# Sequence changes in a nanobody designed against an Auriculariales DRBM domain-containing protein

Target, a DRBM domain-containing protein from Auriculariales: MSALDHWVMTLNNYFQTPGRRSTNELQWTETLAGATWTATVEVERVGSFRGTGASRKAAREMAAQAAYTWLTTDRRPA

Starting nanobody (VHH), numbered sequentially along the chain: QVQLQESGGGLVQAGGSLRLSCAASGYPISSFSVGWYRQAPGKEREFVAAIDRRGNTLYADSVKGRFTISRDNAKNTVYLQMNSLKPEDTAVYYCAAKLRVYSLDFYWGQGTQVTVSS

This is the structural model for those sequences.
Amino acid sequence: MSALDHWVMTLNNYFQTPGRRSTNELQWTETLAGATWTATVEVERVGSFRGTGASRKAAREMAAQAAYTWLTTDRRPA
Amino acid sequence: QVQLQESGGGLVQAGGSLRLSCAASGYPISSFSVGWYRQAPGKEREFVAAIDRRGNTLYADSVKGRFTISRDNAKNTVYLQMNSLKPEDTAVYYCAAKLRVYSLDFYWGQGTQVTVSS
Repeated sequence: MSALDHWVMTLNNYFQTPGRRSTNELQWTETLAGATWTATVEVERVGSFRGTGASRKAAREMAAQAAYTWLTTDRRPA
Repeated sequence: QVQLQESGGGLVQAGGSLRLSCAASGYPISSFSVGWYRQAPGKEREFVAAIDRRGNTLYADSVKGRFTISRDNAKNTVYLQMNSLKPEDTAVYYCAAKLRVYSLDFYWGQGTQVTVSS
């Protein structure tokens, strides 16, 4: 329930910030096995990132957090 | 400009270990964040681990605690130590050097096959 549970929005904003880049650079899949959701975000030309959780939203947030963290490595703090 | 070559793959029994190397030529590896990805047949290329220029690391949850990424800038090489290997780790492993800043472009190696038998 923290303010940090909006990683999907943060990842989407990352791809929209440099102007005219398309949101088509992200492809999502989600599956449910038993009580566990798995979400995967494929980032075009980068690779895929997997998250799991008790809800579809939680799984998507985990996958997005991993993707964003990798994409922003070596970024100087603003 | 930078060229990457992976090595260290092979056939190993479940529970075994391998160390992959990603050797760079043509430019210092110290200038890049480096990641490892893997791709099994019929699947998309999946992020495994990364190390940035300052030494900070990031791991996919499926490998956390079993794999360790490290860099040796003097040897111009990044390593992936893979312990407690499982059949699900079977894939071609690629290293990738990330251009700095908000880049979607990577320099990729050719890949090295890791096969884990049960």

All structures and effects on binding described here are computed predictions, not measurements.

(1) There is reason to expect that V34→F weakens binding to the target. In the starting design, V34 of CDR1 only grazes target W70, and with phenylalanine the nanobody cannot be placed reliably. So slight a contact does little to explain the loss, although the ring may be too bulky for its surroundings. The starting design remains the current lead.

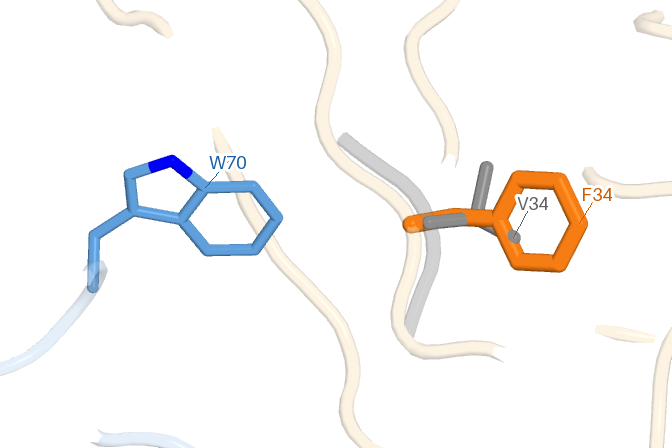
V34→F near target W70, with the old side chain in gray, the new one in orange and the target in blue. In every panel, a dashed line is a polar contact in that particular model; some don't hold up in repeat predictions, and the text doesn't count them.

(2) From what the model says, L58→Y likely diminishes binding. L58 of CDR2 rests against target T69 and W70, whereas the tyrosine variant has no dependable binding geometry. A longer, rigid side chain with a polar tip may fit this patch less well than leucine. The change is dropped.

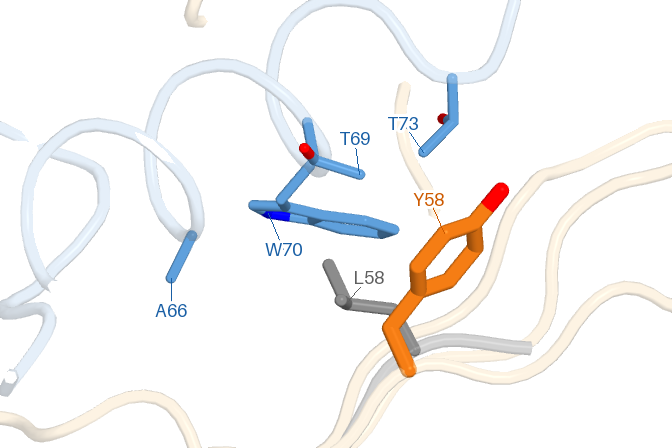
L58→Y with target A66, T69, W70 and T73.

(3) As far as binding the target goes, S33→D is predicted to be detrimental. S33 of CDR1 lies against target W70 and hydrogen-bonds to target T73 and D74. The variant's placement is uncertain, but a negative charge beside target D74 is a plausible liability. Serine stays.

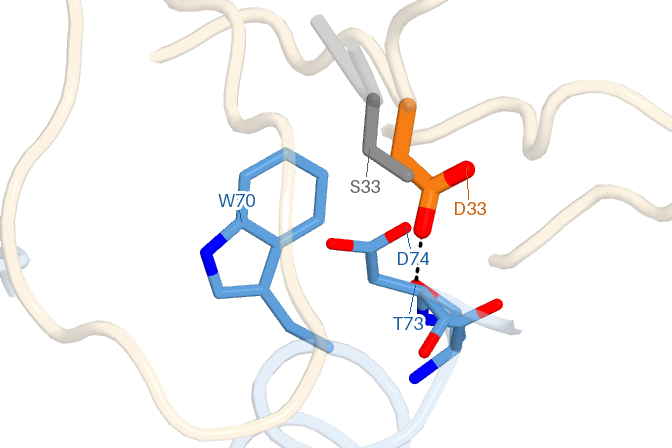
S33→D with target W70, T73 and D74.

(4) Predicted binding under R54→K and F106→R is impaired. R54 of CDR2 only brushes target D74, while F106 of CDR3 sits against target V46 and W70. No reliable complex emerges for the variant. Bringing a charge to that nonpolar patch seems the likelier cause, but the two effects cannot be separated. Neither change is kept.

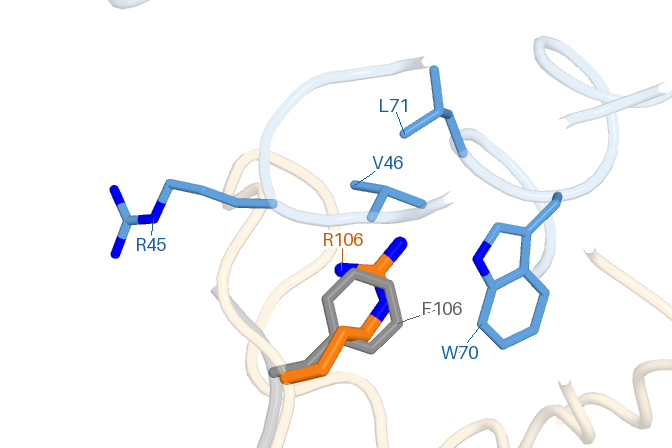
F106→R with target R45, V46, W70 and L71.

(5) The F106→L form of the binder is predicted to grip the target more tightly. Leucine keeps the contact with target V46 and gives up the one with W70. Framework Y37 gains packing against target F49 but loses its hydrogen bond to the target V46 backbone, and binder S33 and K98 no longer lean on target W70 and L71, respectively. A smaller side chain that is still nonpolar may let the surfaces settle together better. This variant becomes the current lead.

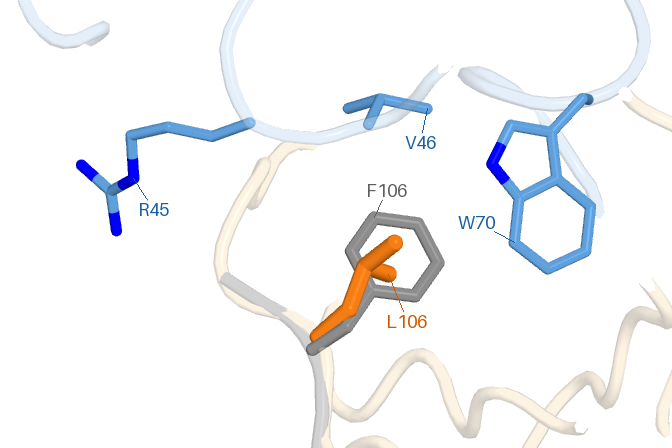
F106→L with target R45, V46 and W70.

(6) There is reason to expect that L58→S with L106→I makes binding much weaker. In the current lead, L58 meets target T69 and W70, and L106 meets target V46; the variant cannot be positioned with confidence. Serine removes nonpolar surface and isoleucine moves a branch closer to the backbone, so either could disturb the fit. Both leucines stay.

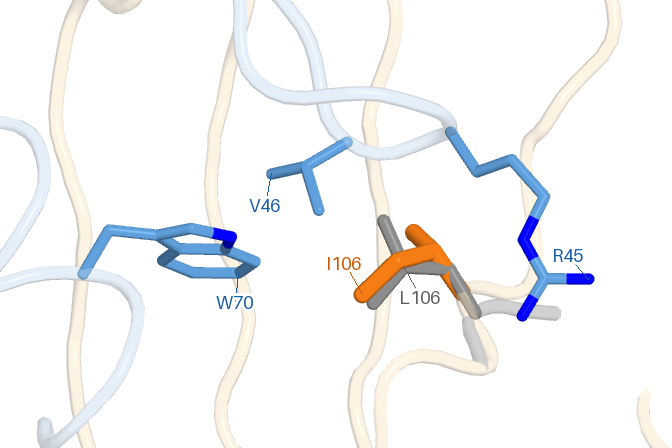
L106→I with target R45, V46 and W70.

(7) According to the model, S33→Y with L58→I likely diminishes binding greatly. Binder S33 hydrogen-bonds to target T73 and D74, and binder L58 covers target T69 and W70. The variant yields no trustworthy arrangement. Tyrosine may crowd the space that serine occupies, although the altered branching at position 58 could also contribute. The pair is discarded.

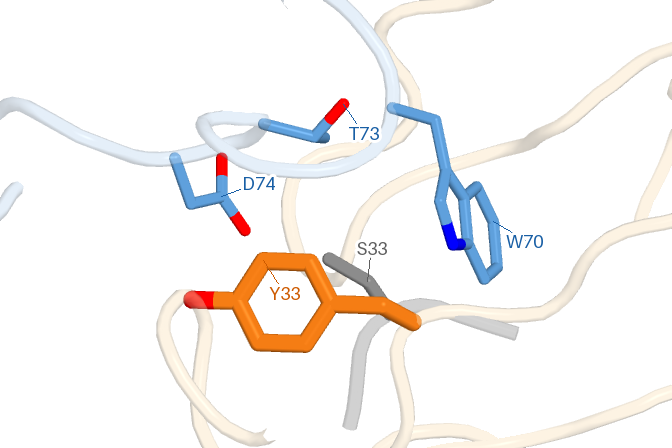
S33→Y with target W70, T73 and D74.

(8) For predicted binding, V34→I together with S103→P is beneficial. Like valine, I34 only skims target W70. In CDR3, S103 has a marginal contact with target Y14, and P103 has no persistent partner. Elsewhere, binder S33 regains packing against target W70, binder Y37 recovers its bond to the target V46 backbone, and binder D61 gains a hydrogen bond to target T52. Contacts from binder S33, Y37 and D52 to target T73, F49 and D74, respectively, fall away. The benefit may be indirect, through internal packing or a stiffer loop, and neither change can be credited alone. Both join L106 in the current lead.

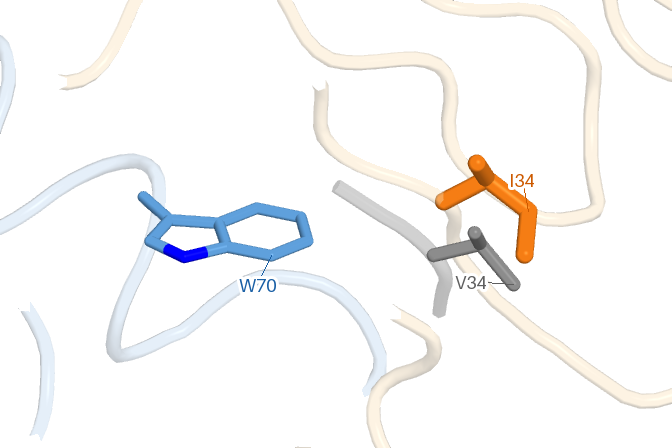
V34→I beside target W70.

(9) Modelled binding under D52→G is essentially preserved. Aspartate and glycine at this CDR2 position both make only glancing contact with target T73 and D74. Among other shifts, the binder R53 backbone gains a hydrogen bond to target D74, and binder N56 replaces K98 in bonding to the target T73 backbone. The aspartate side chain appears dispensable, but removing it brings no clear gain, and the current lead stands.

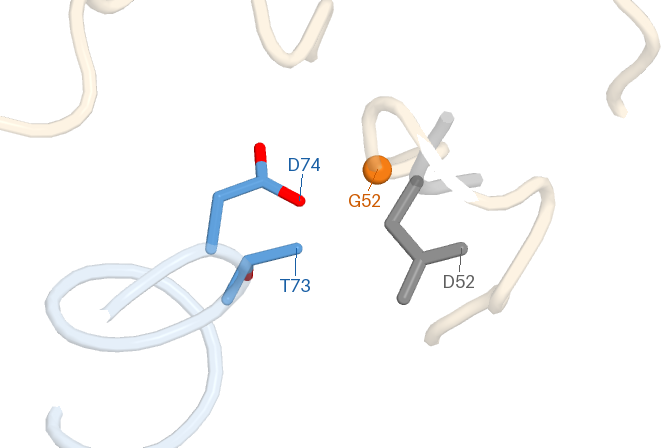
D52→G with target T73 and D74.

(10) The Y102→F form is expected to hold the target about as tightly as the current lead. Either ring at this CDR3 position lies against target Y14, which suggests that the hydroxyl adds little. Binder K98 gains a hydrogen bond to the target L71 backbone without evident benefit. Tyrosine is retained.

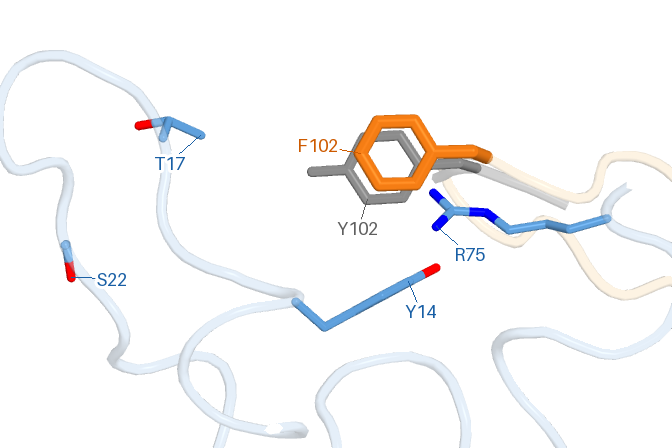
Y102→F with target Y14, T17, S22 and R75.

(11) There is reason to expect much weaker binding from S33→R with R53→Y. Binder S33 contacts target W70 and hydrogen-bonds to target D74, while R53 of CDR2 lies along that aspartate and forms a salt bridge with it. The variant has no well-defined position on the target. Tyrosine cannot supply the salt bridge, and arginine may be too large for position 33, but their shares in the loss are unknown. Neither is kept.

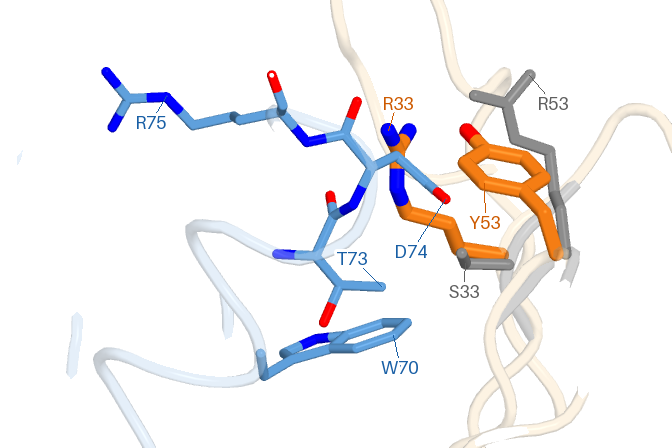
S33→R and R53→Y, laid onto the earlier design's pose, with target W70, T73, D74 and R75.

(12) From what the model says, S33→D, now made in the lead carrying I34, P103 and L106, likely diminishes binding greatly. Aspartate hydrogen-bonds to target T73 and the D74 backbone but lacks serine's contact with target W70. Binder R53 also stops resting against target D74, and binder K98 and V101 lose contacts with the target T73 backbone and R75, although binder L58 reaches target A66. The new hydrogen bonds apparently do not repay the cost of an acid beside target D74. The change is again dropped.

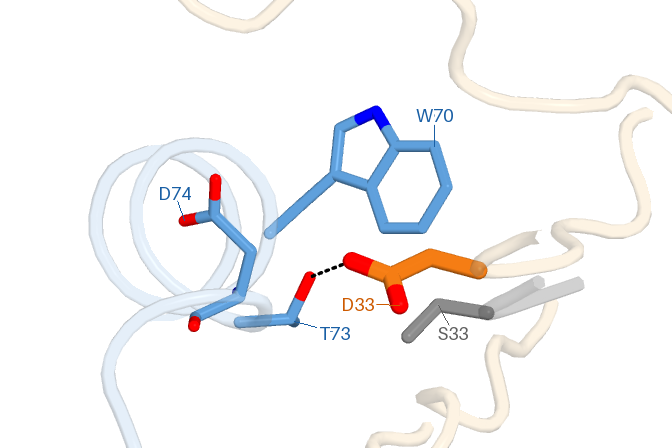
S33→D beside target W70, T73 and D74.

(13) As far as binding the target goes, D105→Q is computed to be beneficial. D105 of CDR3 forms a salt bridge with target R45 in the starting design, but by this stage it has no lasting target contact, and neither does glutamine. Binder S33 gains a hydrogen bond to target T73, the binder R53 backbone bonds to target D74, and binder R100 settles against that same residue. Contacts from binder D61, K98 and V101 to target T52, the T73 backbone and R75, respectively, are lost. The effect seems indirect, perhaps because removing the charge alters how CDR3 sits. Q105 enters the current lead.

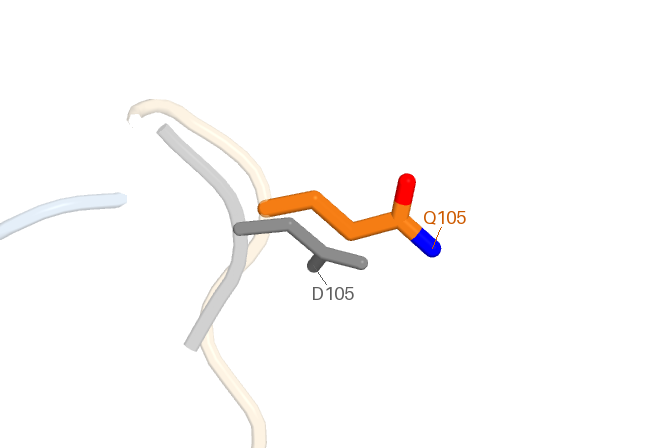
D105→Q, with no target residue near enough to be drawn.

(14) Predicted binding under A50→W and A96→I is severely impaired. A50 of CDR2 sits directly against target W70, and A96 of CDR3 lies just within its reach. No credible complex is obtained with the larger residues. Either or both may fill space that the target tryptophan needs, and the alanines are retained.

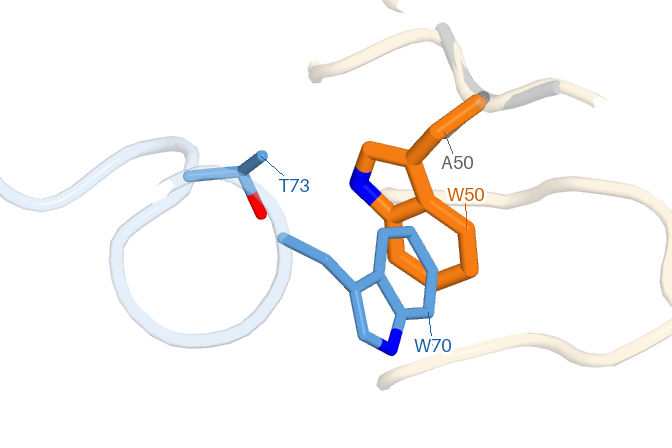
A50→W, laid onto the earlier design's pose, with target W70 and T73.

(15) The R100→P form is predicted to grip the target about as tightly as the current lead. Proline at this CDR3 position keeps arginine's packing against target D74 and R75 and adds a backbone hydrogen bond to target R75, while binder K98 gains one to the target L71 backbone. A positive charge therefore seems unnecessary here. The current lead is unchanged.

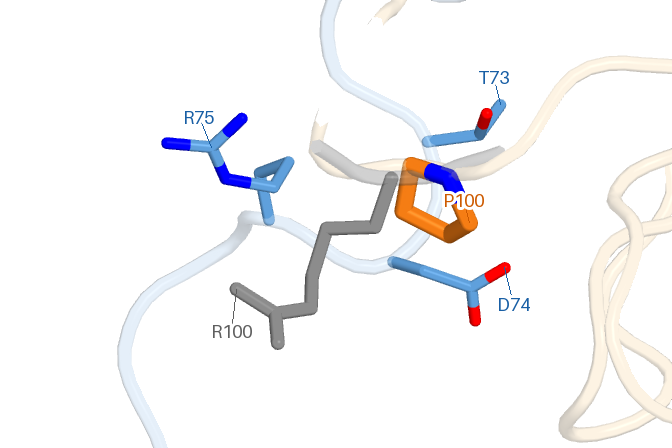
R100→P with target T73, D74 and R75.

(16) There is reason to expect that S33→K makes binding far weaker. Serine fits against target W70 while hydrogen-bonding to target T73 and D74, and the lysine variant cannot be placed reliably. Since both an acid and a base fare poorly, the likely requirement is a small, uncharged side chain, even with target D74 close by. S33 stays.

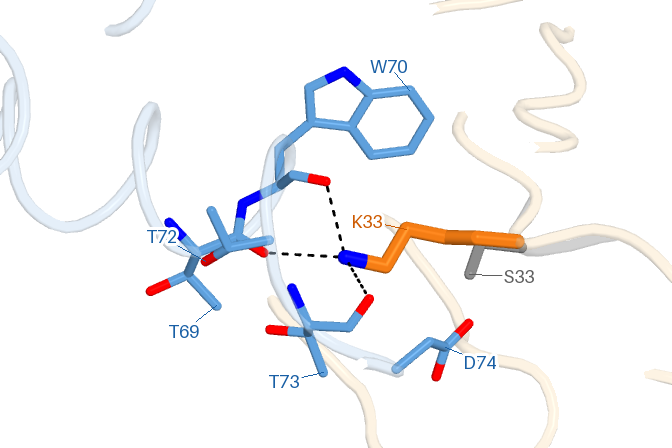
S33→K with target T69, W70, T72, T73 and D74.

(17) The model suggests that G35→K with D52→E sharply diminishes binding. G35 of CDR1 is at the fringe of target W70, while binder D52 now lies against target T73 and D74, close to the latter's like charge. The variant's geometry is unresolved. Lysine could crowd the tryptophan, and glutamate could bring the negative charges closer, but neither is tested alone. Both are discarded.

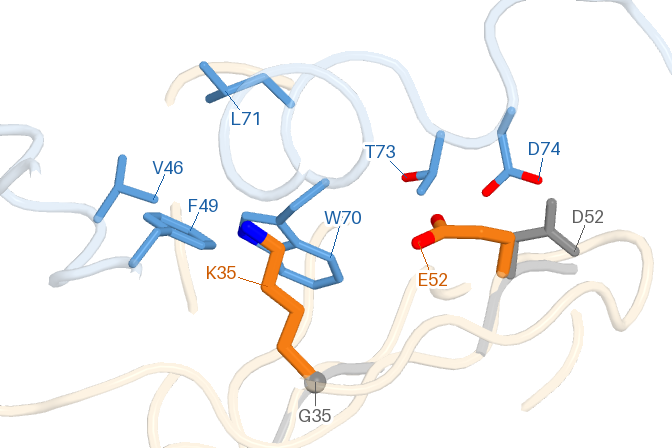
G35→K and D52→E, laid onto the earlier design's pose, with target V46, F49, W70, L71, T73 and D74.

(18) In terms of predicted binding, L58→G is detrimental. Leucine's packing against target T69 and W70 disappears, and glycine makes no consistent contact in its place. Together with the tyrosine result, this suggests that the patch favors a medium-sized nonpolar side chain. Leucine is retained.

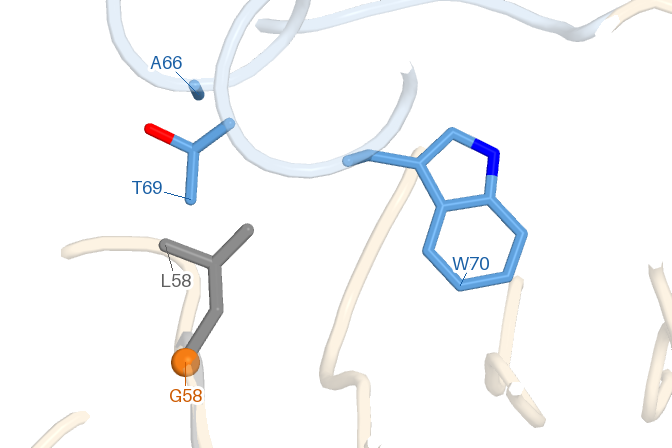
L58→G with target A66, T69 and W70.

The best design overall is variant 13, which carries V34→I, S103→P, D105→Q and F106→L. It is predicted to bind far better than the starting design, and its interface is modelled with confidence.

Final sequence: QVQLQESGGGLVQAGGSLRLSCAASGYPISSFSIGWYRQAPGKEREFVAAIDRRGNTLYADSVKGRFTISRDNAKNTVYLQMNSLKPEDTAVYYCAAKLRVYPLQLYWGQGTQVTVSS

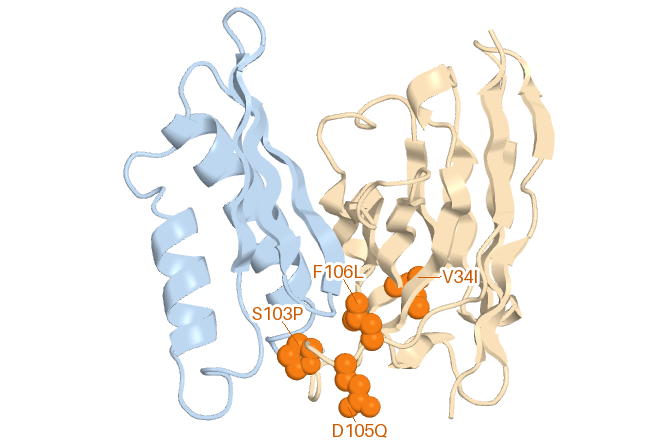
The final complex, with the target in pale blue, the binder in pale orange and the side chains that differ from the start as orange spheres.

The predictions favor a binder that surrounds target W70 without crowding it. Binder S33, F47, A50, L58 and K98 lie against this tryptophan, and Y37 hydrogen-bonds to it. Leucine is the best residue tried both at binder position 58, against target T69 and W70, and at 106, against target V46. The framework also carries part of the interface, although no variant tests it: binder R45 and F47 form backbone hydrogen bonds with target S48, and binder E46 forms a salt bridge with target R50.

At the target's T73–R76 loop, the favored arrangement has a small, neutral hydrogen-bonding residue at binder position 33, with binder R53 pairing with target D74 and binder K98 bonding to target T73. Binder positions 52, 100 and 102 tolerate glycine, proline and phenylalanine, respectively. Residues with little direct contact also matter, as the predictions prefer Q105 and the combination of I34 with P103.

The predictions argue against charge or bulk at binder position 33, phenylalanine at 34, and tyrosine or glycine at 58. Paired changes suggest, less certainly, avoiding larger residues at 35, 50, 52 and 96, arginine or isoleucine at 106, and loss of the salt bridge from binder R53 to target D74.